# A nanobody against Thalassotalea DnaJ

The surface covered by this nanobody consisted of several strands, the loops joining them and a helix near the target's C-terminus. The target was the molecular chaperone DnaJ from an unclassified Thalassotalea, and the sequence may represent only one domain.

Target sequence: MNKYRLVLVTFSLFTALSANAKTSIGYDSVESALTALKSKQGAQFSQQGGWTIVAEQEDGDYVLWSFTPTEHDAHPAAVKRKIVEKDKQIHIEMTALCQASKSQCDALIEEFKLLNDKIRQSMSQQ

Starting nanobody: QVQLQESGGGLVQAGGSLRLSCAASGNTLSLYLVGWYRQAPGKEREFVAAISGRGITNYADSVKGRFTISRDNAKNTVYLQMNSLKPEDTAVYYCASILDSYWGQGTQVTVSS

Nothing was measured in a lab: the structures were computed, and each effect was judged from a prediction. Numbering runs sequentially along each chain rather than by an antibody scheme. Every mutation was made in the nanobody, on the best design so far, called the reference.

## CDR2 and its flanking loops

Trial 1 combined I56K, D100T and Y102N. In the starting design, I56 lay against the target's E85, K88, Q89 and M123, D100 against L64, and Y102 against Q48 with a hydrogen bond to S46. Predicted binding was essentially unchanged, so the reference stayed. K56 still reached the target's K88 and M123, and a new backbone bond from T100 to Q48 may have offset the bond lost at position 102.

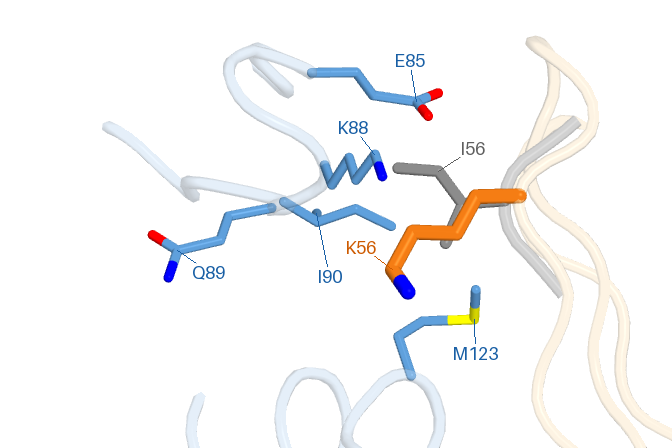
I56K, with the old side chain in gray, the new one in orange and target residues including E85, K88 and M123 in blue. Only one of the repeated predictions is pictured each time, with dashes for its possible hydrogen bonds; the description keeps to bonds found in a majority of the models.

Trial 2 made N27Q, L33F and I56R, where N27 had touched the target's Q44, L33 its M123, and I56 the patch around K88. The set was predicted to impair binding and was dropped. R56 formed a salt bridge with the target's E85 and F33 reached Y62, I83 and I90, but the pose shifted and the nanobody's L29 lost several contacts. The bulkier side chains may have displaced the loops.

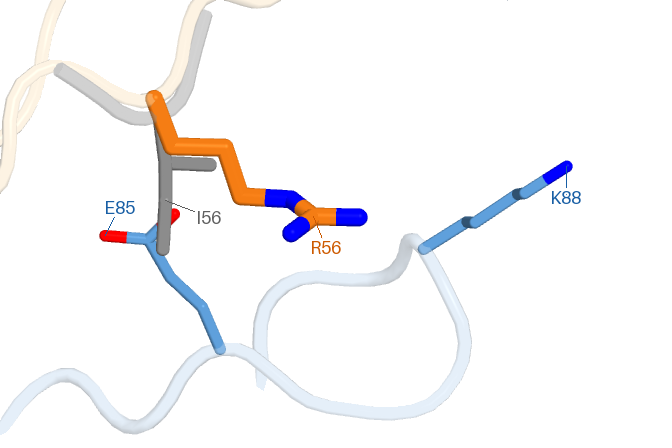
I56R beside target E85 and K88, with the old binder laid onto the new pose.

Trial 3 introduced S52Y, N58G and Y102T. S52 had hydrogen-bonded to the target's E85, N58 to the backbone of S122 and S124, and Y102 to S46. Together they were predicted to diminish binding greatly, and none was kept. Y52 packed against the target's I83, E85 and I90, but the bonds to E85 from nanobody positions 32, 52 and 53 vanished, while G58 and T102 hardly made contact. Losing so many polar anchors probably outweighed the packing.

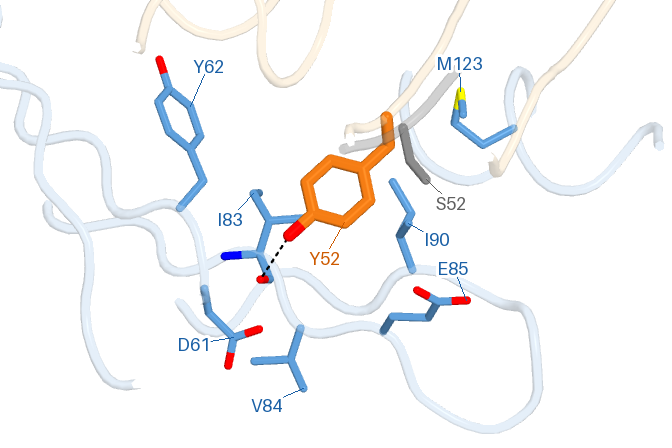
S52Y among target residues including I83, E85 and I90.

Trial 4 tested R54N, I56R and D100P. R54 had bonded to the target's G60 and E85 and formed a salt bridge with D61, while I56 sat by K88 and D100 by L64. A large loss of binding was predicted, leaving the starting design as the reference. N54 bonded only to the target's E85, R56 scarcely touched anything, and P100 stayed on L64. A loosened CDR2 was a plausible cause, though no mutation was isolated.

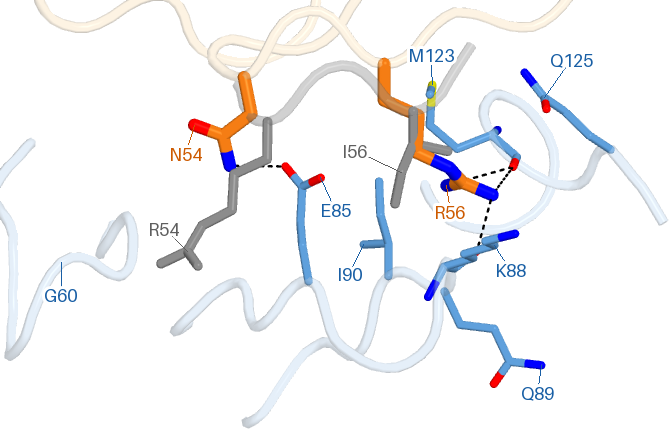
I56R and R54N near target G60, E85, K88 and I90.

## CDR3 and CDR1, between helix and strands

Trial 5 made the single mutation I98L, at a CDR3 residue resting on I119 of the target helix. It was predicted to boost binding greatly and became the new reference. L98 only grazed the target's L115, I119, S122 and M123, so its own contacts did not explain the gain. Elsewhere, the nanobody's Y37 gained a hydrogen bond to S122 and its L99 reached L64, while CDR1 lost some contacts. Moving the side-chain branch away from the backbone may have let the nanobody settle differently.

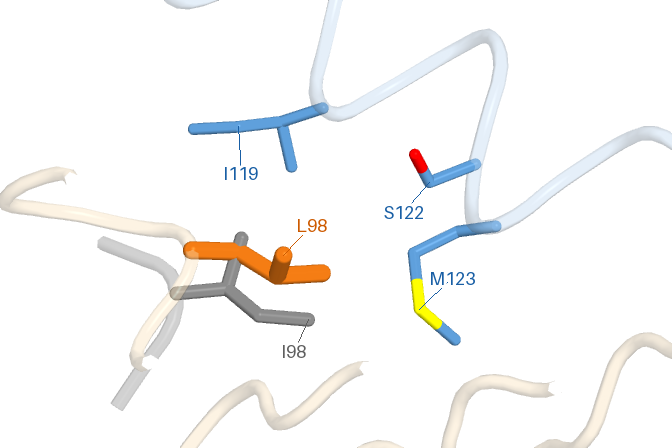
I98L facing target I119, S122 and M123.

Trial 6 changed CDR1 with L29F, S30L and L33I. L29 had contacted the target's Q44, A55 and the backbone of Y62, whereas S30 had only brushed Q48, and L33 had brushed I90 and I119. The combination was predicted to improve binding, and all three joined L98 in the reference. F29 lay on the target's Q48, I53 and L64, I33 packed against I90, I119 and M123, and L30 remained peripheral. The nanobody's N27 also gained hydrogen bonds to Q48 and the Q47 backbone. Better filling of the hydrophobic patches probably helped, although the credit belonged to the set.

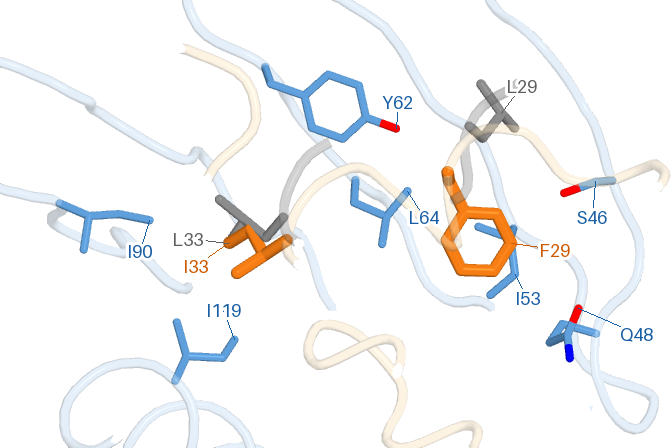
L29F and L33I with target Q48, I53, L64, I90 and I119.

Trial 7, Y32F, removed the hydroxyl from a tyrosine that touched the target's Y62 and I83 and hydrogen-bonded to E85. This was predicted to diminish binding, so tyrosine stayed. F32 lay against the target's A55, Y62 and L64 with no bond to E85, and the nanobody's N27 lost its bonds too. The hydroxyl probably held the ring in place by tying it to the carboxylate.

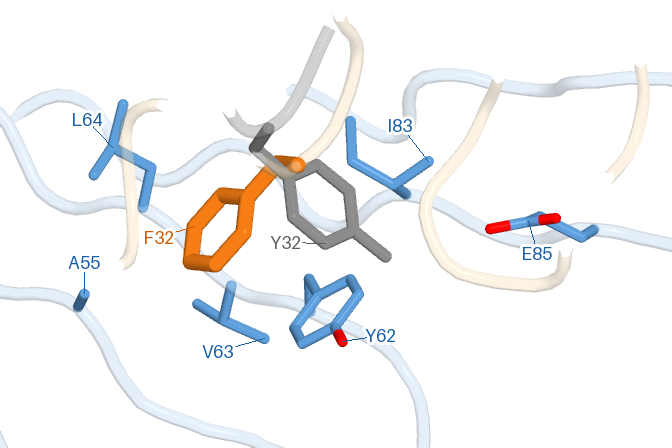
Y32F near target A55, Y62, L64, I83 and E85.

## CDR2 around the target's E85 and S122

Trial 8 was R54G. In this reference, R54 lay along the target's E85 and bonded to both that residue and the G60 backbone. The glycine was predicted to impair binding and was not kept. Only its backbone bond to E85 survived, and the nanobody's N27 again lost its bonds. The long side chain apparently added some useful support at this edge.

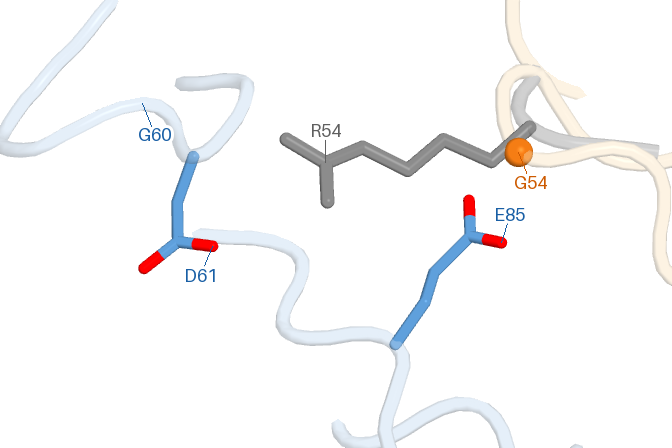
R54G beside target G60, D61 and E85.

Trial 9 brought together S52R, D100H and Y102E. S52 had bonded to the target's E85, while D100 and Y102 had made only glancing contact near Q48. The prediction was for sharply diminished binding, and the set was discarded. The pose shifted, with R52 bonding to the target's K88 backbone instead of E85, H100 bonding to Q48 and Y62, and E102 staying marginal. Arginine may have been too long for the serine's place despite its complementary charge.

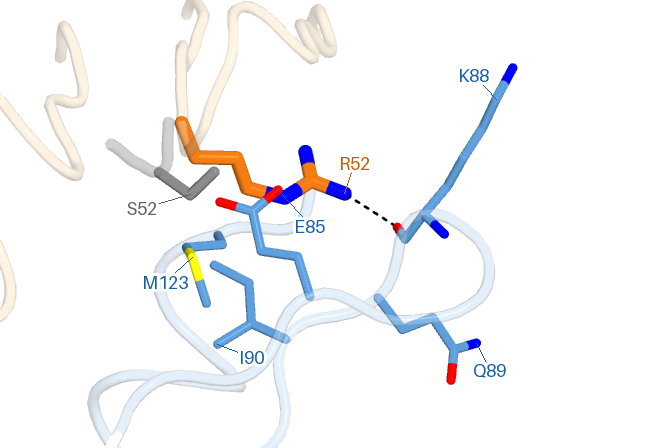
S52R with target E85, K88, I90 and M123.

Trial 10 tested A50N, at a small residue packed against the target's S122. It was predicted to impair binding severely, and alanine was retained. N50 bonded to the S122 backbone and touched M123, yet the nanobody's N27 and F29 lost their hold on the target's Q48. Extra bulk against the helix may have tilted the nanobody enough to disturb CDR1.

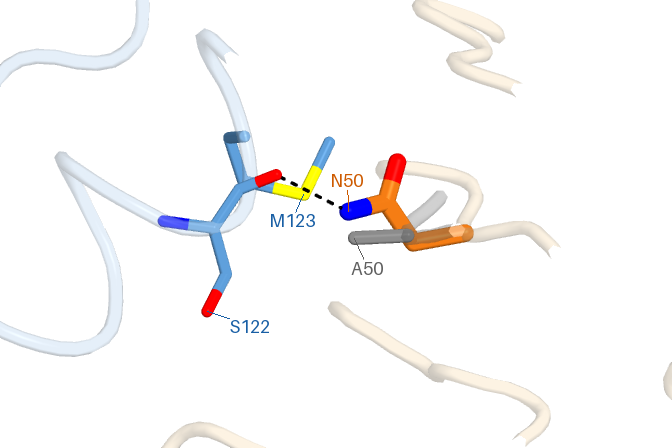
A50N against target S122 and M123.

## Side chains facing the target's I119 and M123

Trial 11, L98V, shortened the leucine that now packed on the target's I119. Binding was predicted to diminish greatly, so L98 stayed. V98 still touched I119, and the local contacts offered little explanation, though CDR1 lost contacts with the target's Q47 and Q48. Valine and isoleucine both branch next to the backbone and both fared far worse than leucine, suggesting that shape mattered here.

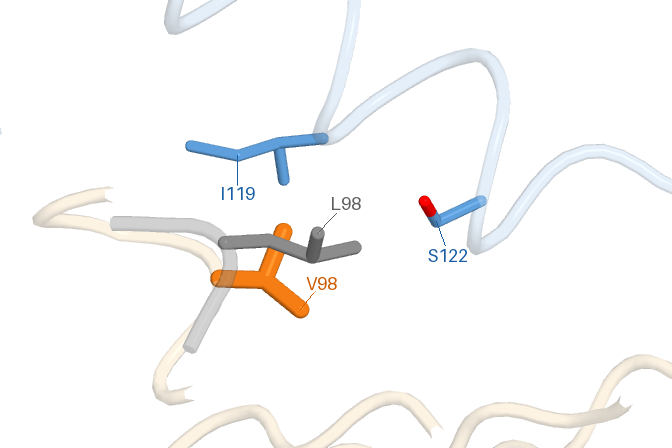
L98V beside target I119 and S122.

Trial 12 made I56S, replacing a side chain that spanned the target's E85, K88, Q89 and M123. The mutation was predicted to impair binding and was set aside. S56 barely reached that patch, and the nanobody's N27 lost its contacts. Serine was probably too short to cover the methionine and the nonpolar stem of the lysine.

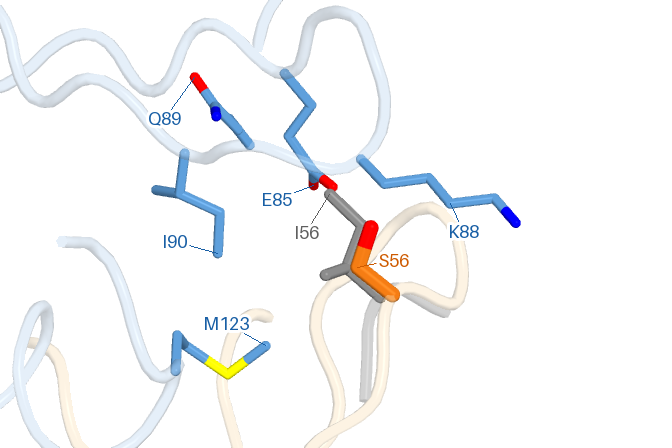
I56S near target E85, K88, Q89 and M123.

Trial 13 placed I56L over the same target residues. Leucine was also predicted to diminish binding, leaving isoleucine in place. L56 packed on the target's K88, Q89, I90 and M123 but left E85, and the nanobody's N27 once more lost its contacts. Hydrophobicity alone seemed insufficient, although the similar packing left the reason uncertain.

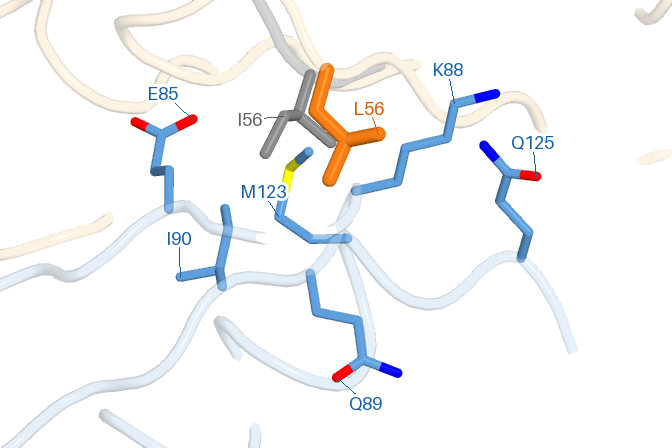
L56 replacing I56 (I56L) among target E85, K88, Q89, I90 and M123.

## The target's strands and their rim

Trial 14 combined Y32I, G53A and N58T. Y32 had touched the target's Y62 and I83 and bonded to E85, G53 had grazed E85, and N58 had bonded to the S122 backbone beside M123. These mutations were predicted to impair binding and were not carried forward. T58 preserved its bond and extended to the target's S124 and Q125, while A53 gained contacts with Y62 and E85. I32 kept only Y62, so the missing tyrosine was a likely contributor, as with Y32F.

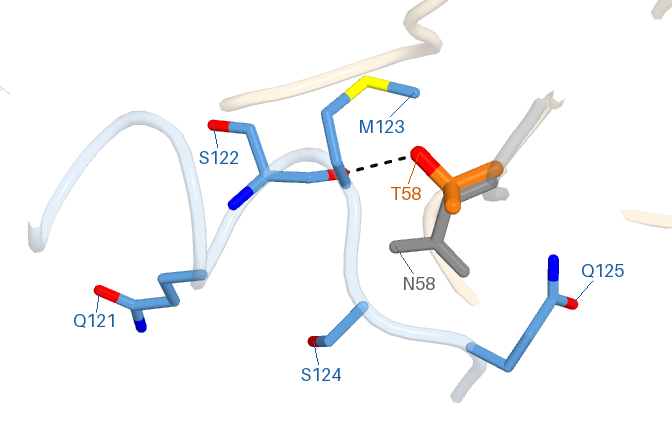
N58T alongside target S122, M123, S124 and Q125.

Trial 15 tried G53N alone, where glycine had only just reached the target's E85. Diminished binding was predicted, and the reference stood. N53 made a backbone bond to E85 with no clear side-chain contact, while the nanobody's N27 lost its contacts. Glycine may have allowed a loop shape that other residues adopt less easily.

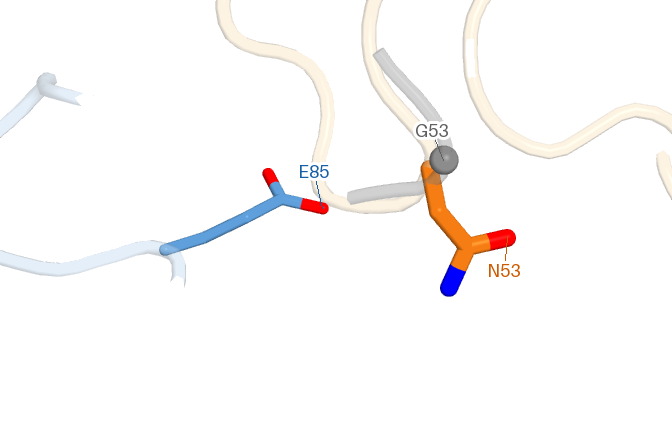
G53N next to target E85.

Trial 16 made F29Y, R54G and S101D. F29 had rested on the target's Q48, I53 and L64, R54 had engaged G60 and E85, and S101 had skimmed L115. The set was predicted to leave binding about the same and did not replace the reference. Y29 kept the ring's contacts and added the target's S46, G54 kept only its backbone bond to E85, and D101 packed on L115 and formed a salt bridge with K118. Since R54G alone had been unfavorable, one or both of its companions probably compensated.

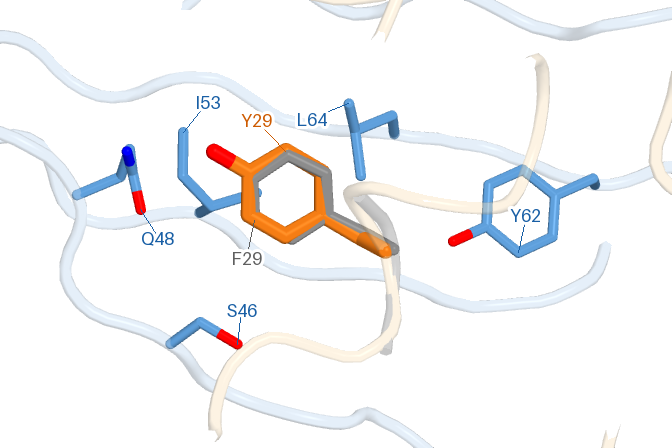
F29Y with target S46, Q48, I53 and L64.

Trial 17, S52W, replaced the serine that hydrogen-bonded to the target's E85. Tryptophan was predicted to impair binding greatly and was rejected. W52 packed on the target's I90 and M123, but the E85 bond disappeared, as did CDR1 contacts with Q47 and Q48. Like the tyrosine and arginine results, this suggested that the position needed a small hydrogen-bond donor.

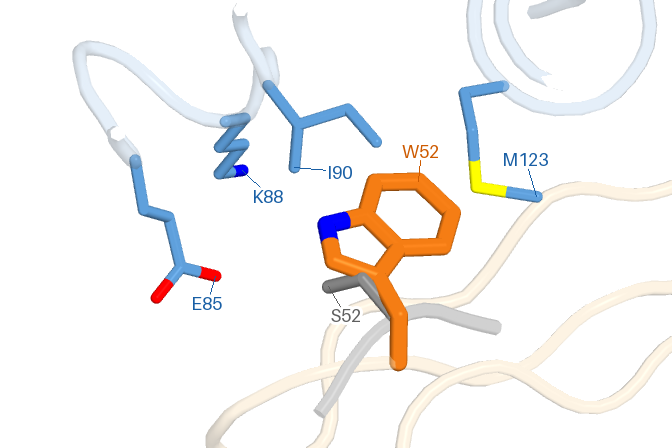
S52W among target E85, K88, I90 and M123.

## The whole interface

The best design came from trial 6 and carried L29F, S30L, L33I and I98L. It was predicted to bind far better than the starting nanobody, with a confidently modelled interface.

Final nanobody: QVQLQESGGGLVQAGGSLRLSCAASGNTFLLYIVGWYRQAPGKEREFVAAISGRGITNYADSVKGRFTISRDNAKNTVYLQMNSLKPEDTAVYYCASLLDSYWGQGTQVTVSS

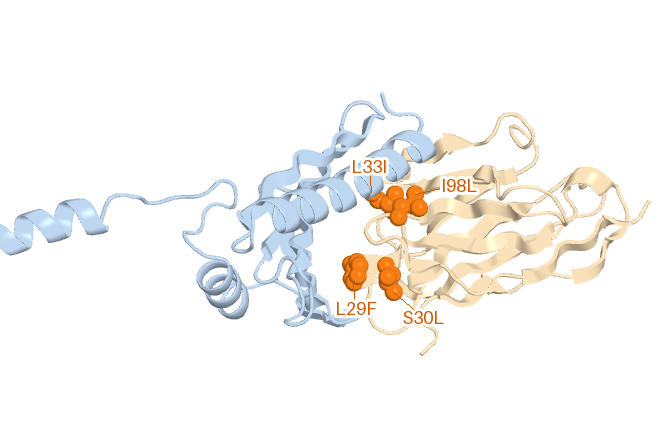
The final complex, with the target in pale blue, the binder in pale orange and the side chains that differ from the start as orange spheres.

The predictions favored a nanobody that bridged the target's helix and strands with closely fitted hydrophobic side chains. The clearest preference was for leucine at position 98, facing the target's I119. The favored CDR1 combination placed an aromatic ring at 29 over the target's Q48, I53 and L64, and isoleucine at 33 against I90, I119 and M123. Isoleucine also suited position 56, over the target's K88 and M123.

Around the target's E85, the predictions favored hydrogen bonds from Y32 and the small S52, with glycine at 53 and, less strictly, arginine at 54. The target's S122 was best met by the small A50, flanked by bonds from the nanobody's Y37 and N58. The bonds from N27 to the target's Q47 and Q48 vanished in every unfavorable variant of the best design, though they may have reflected the overall fit rather than caused it.

The predictions argued against bulk at position 52, asparagine at 50 or 53, branching next to the backbone at 98, and loss of the Y32 hydroxyl. A new local contact seldom improved predicted binding when it came at the expense of the fit elsewhere.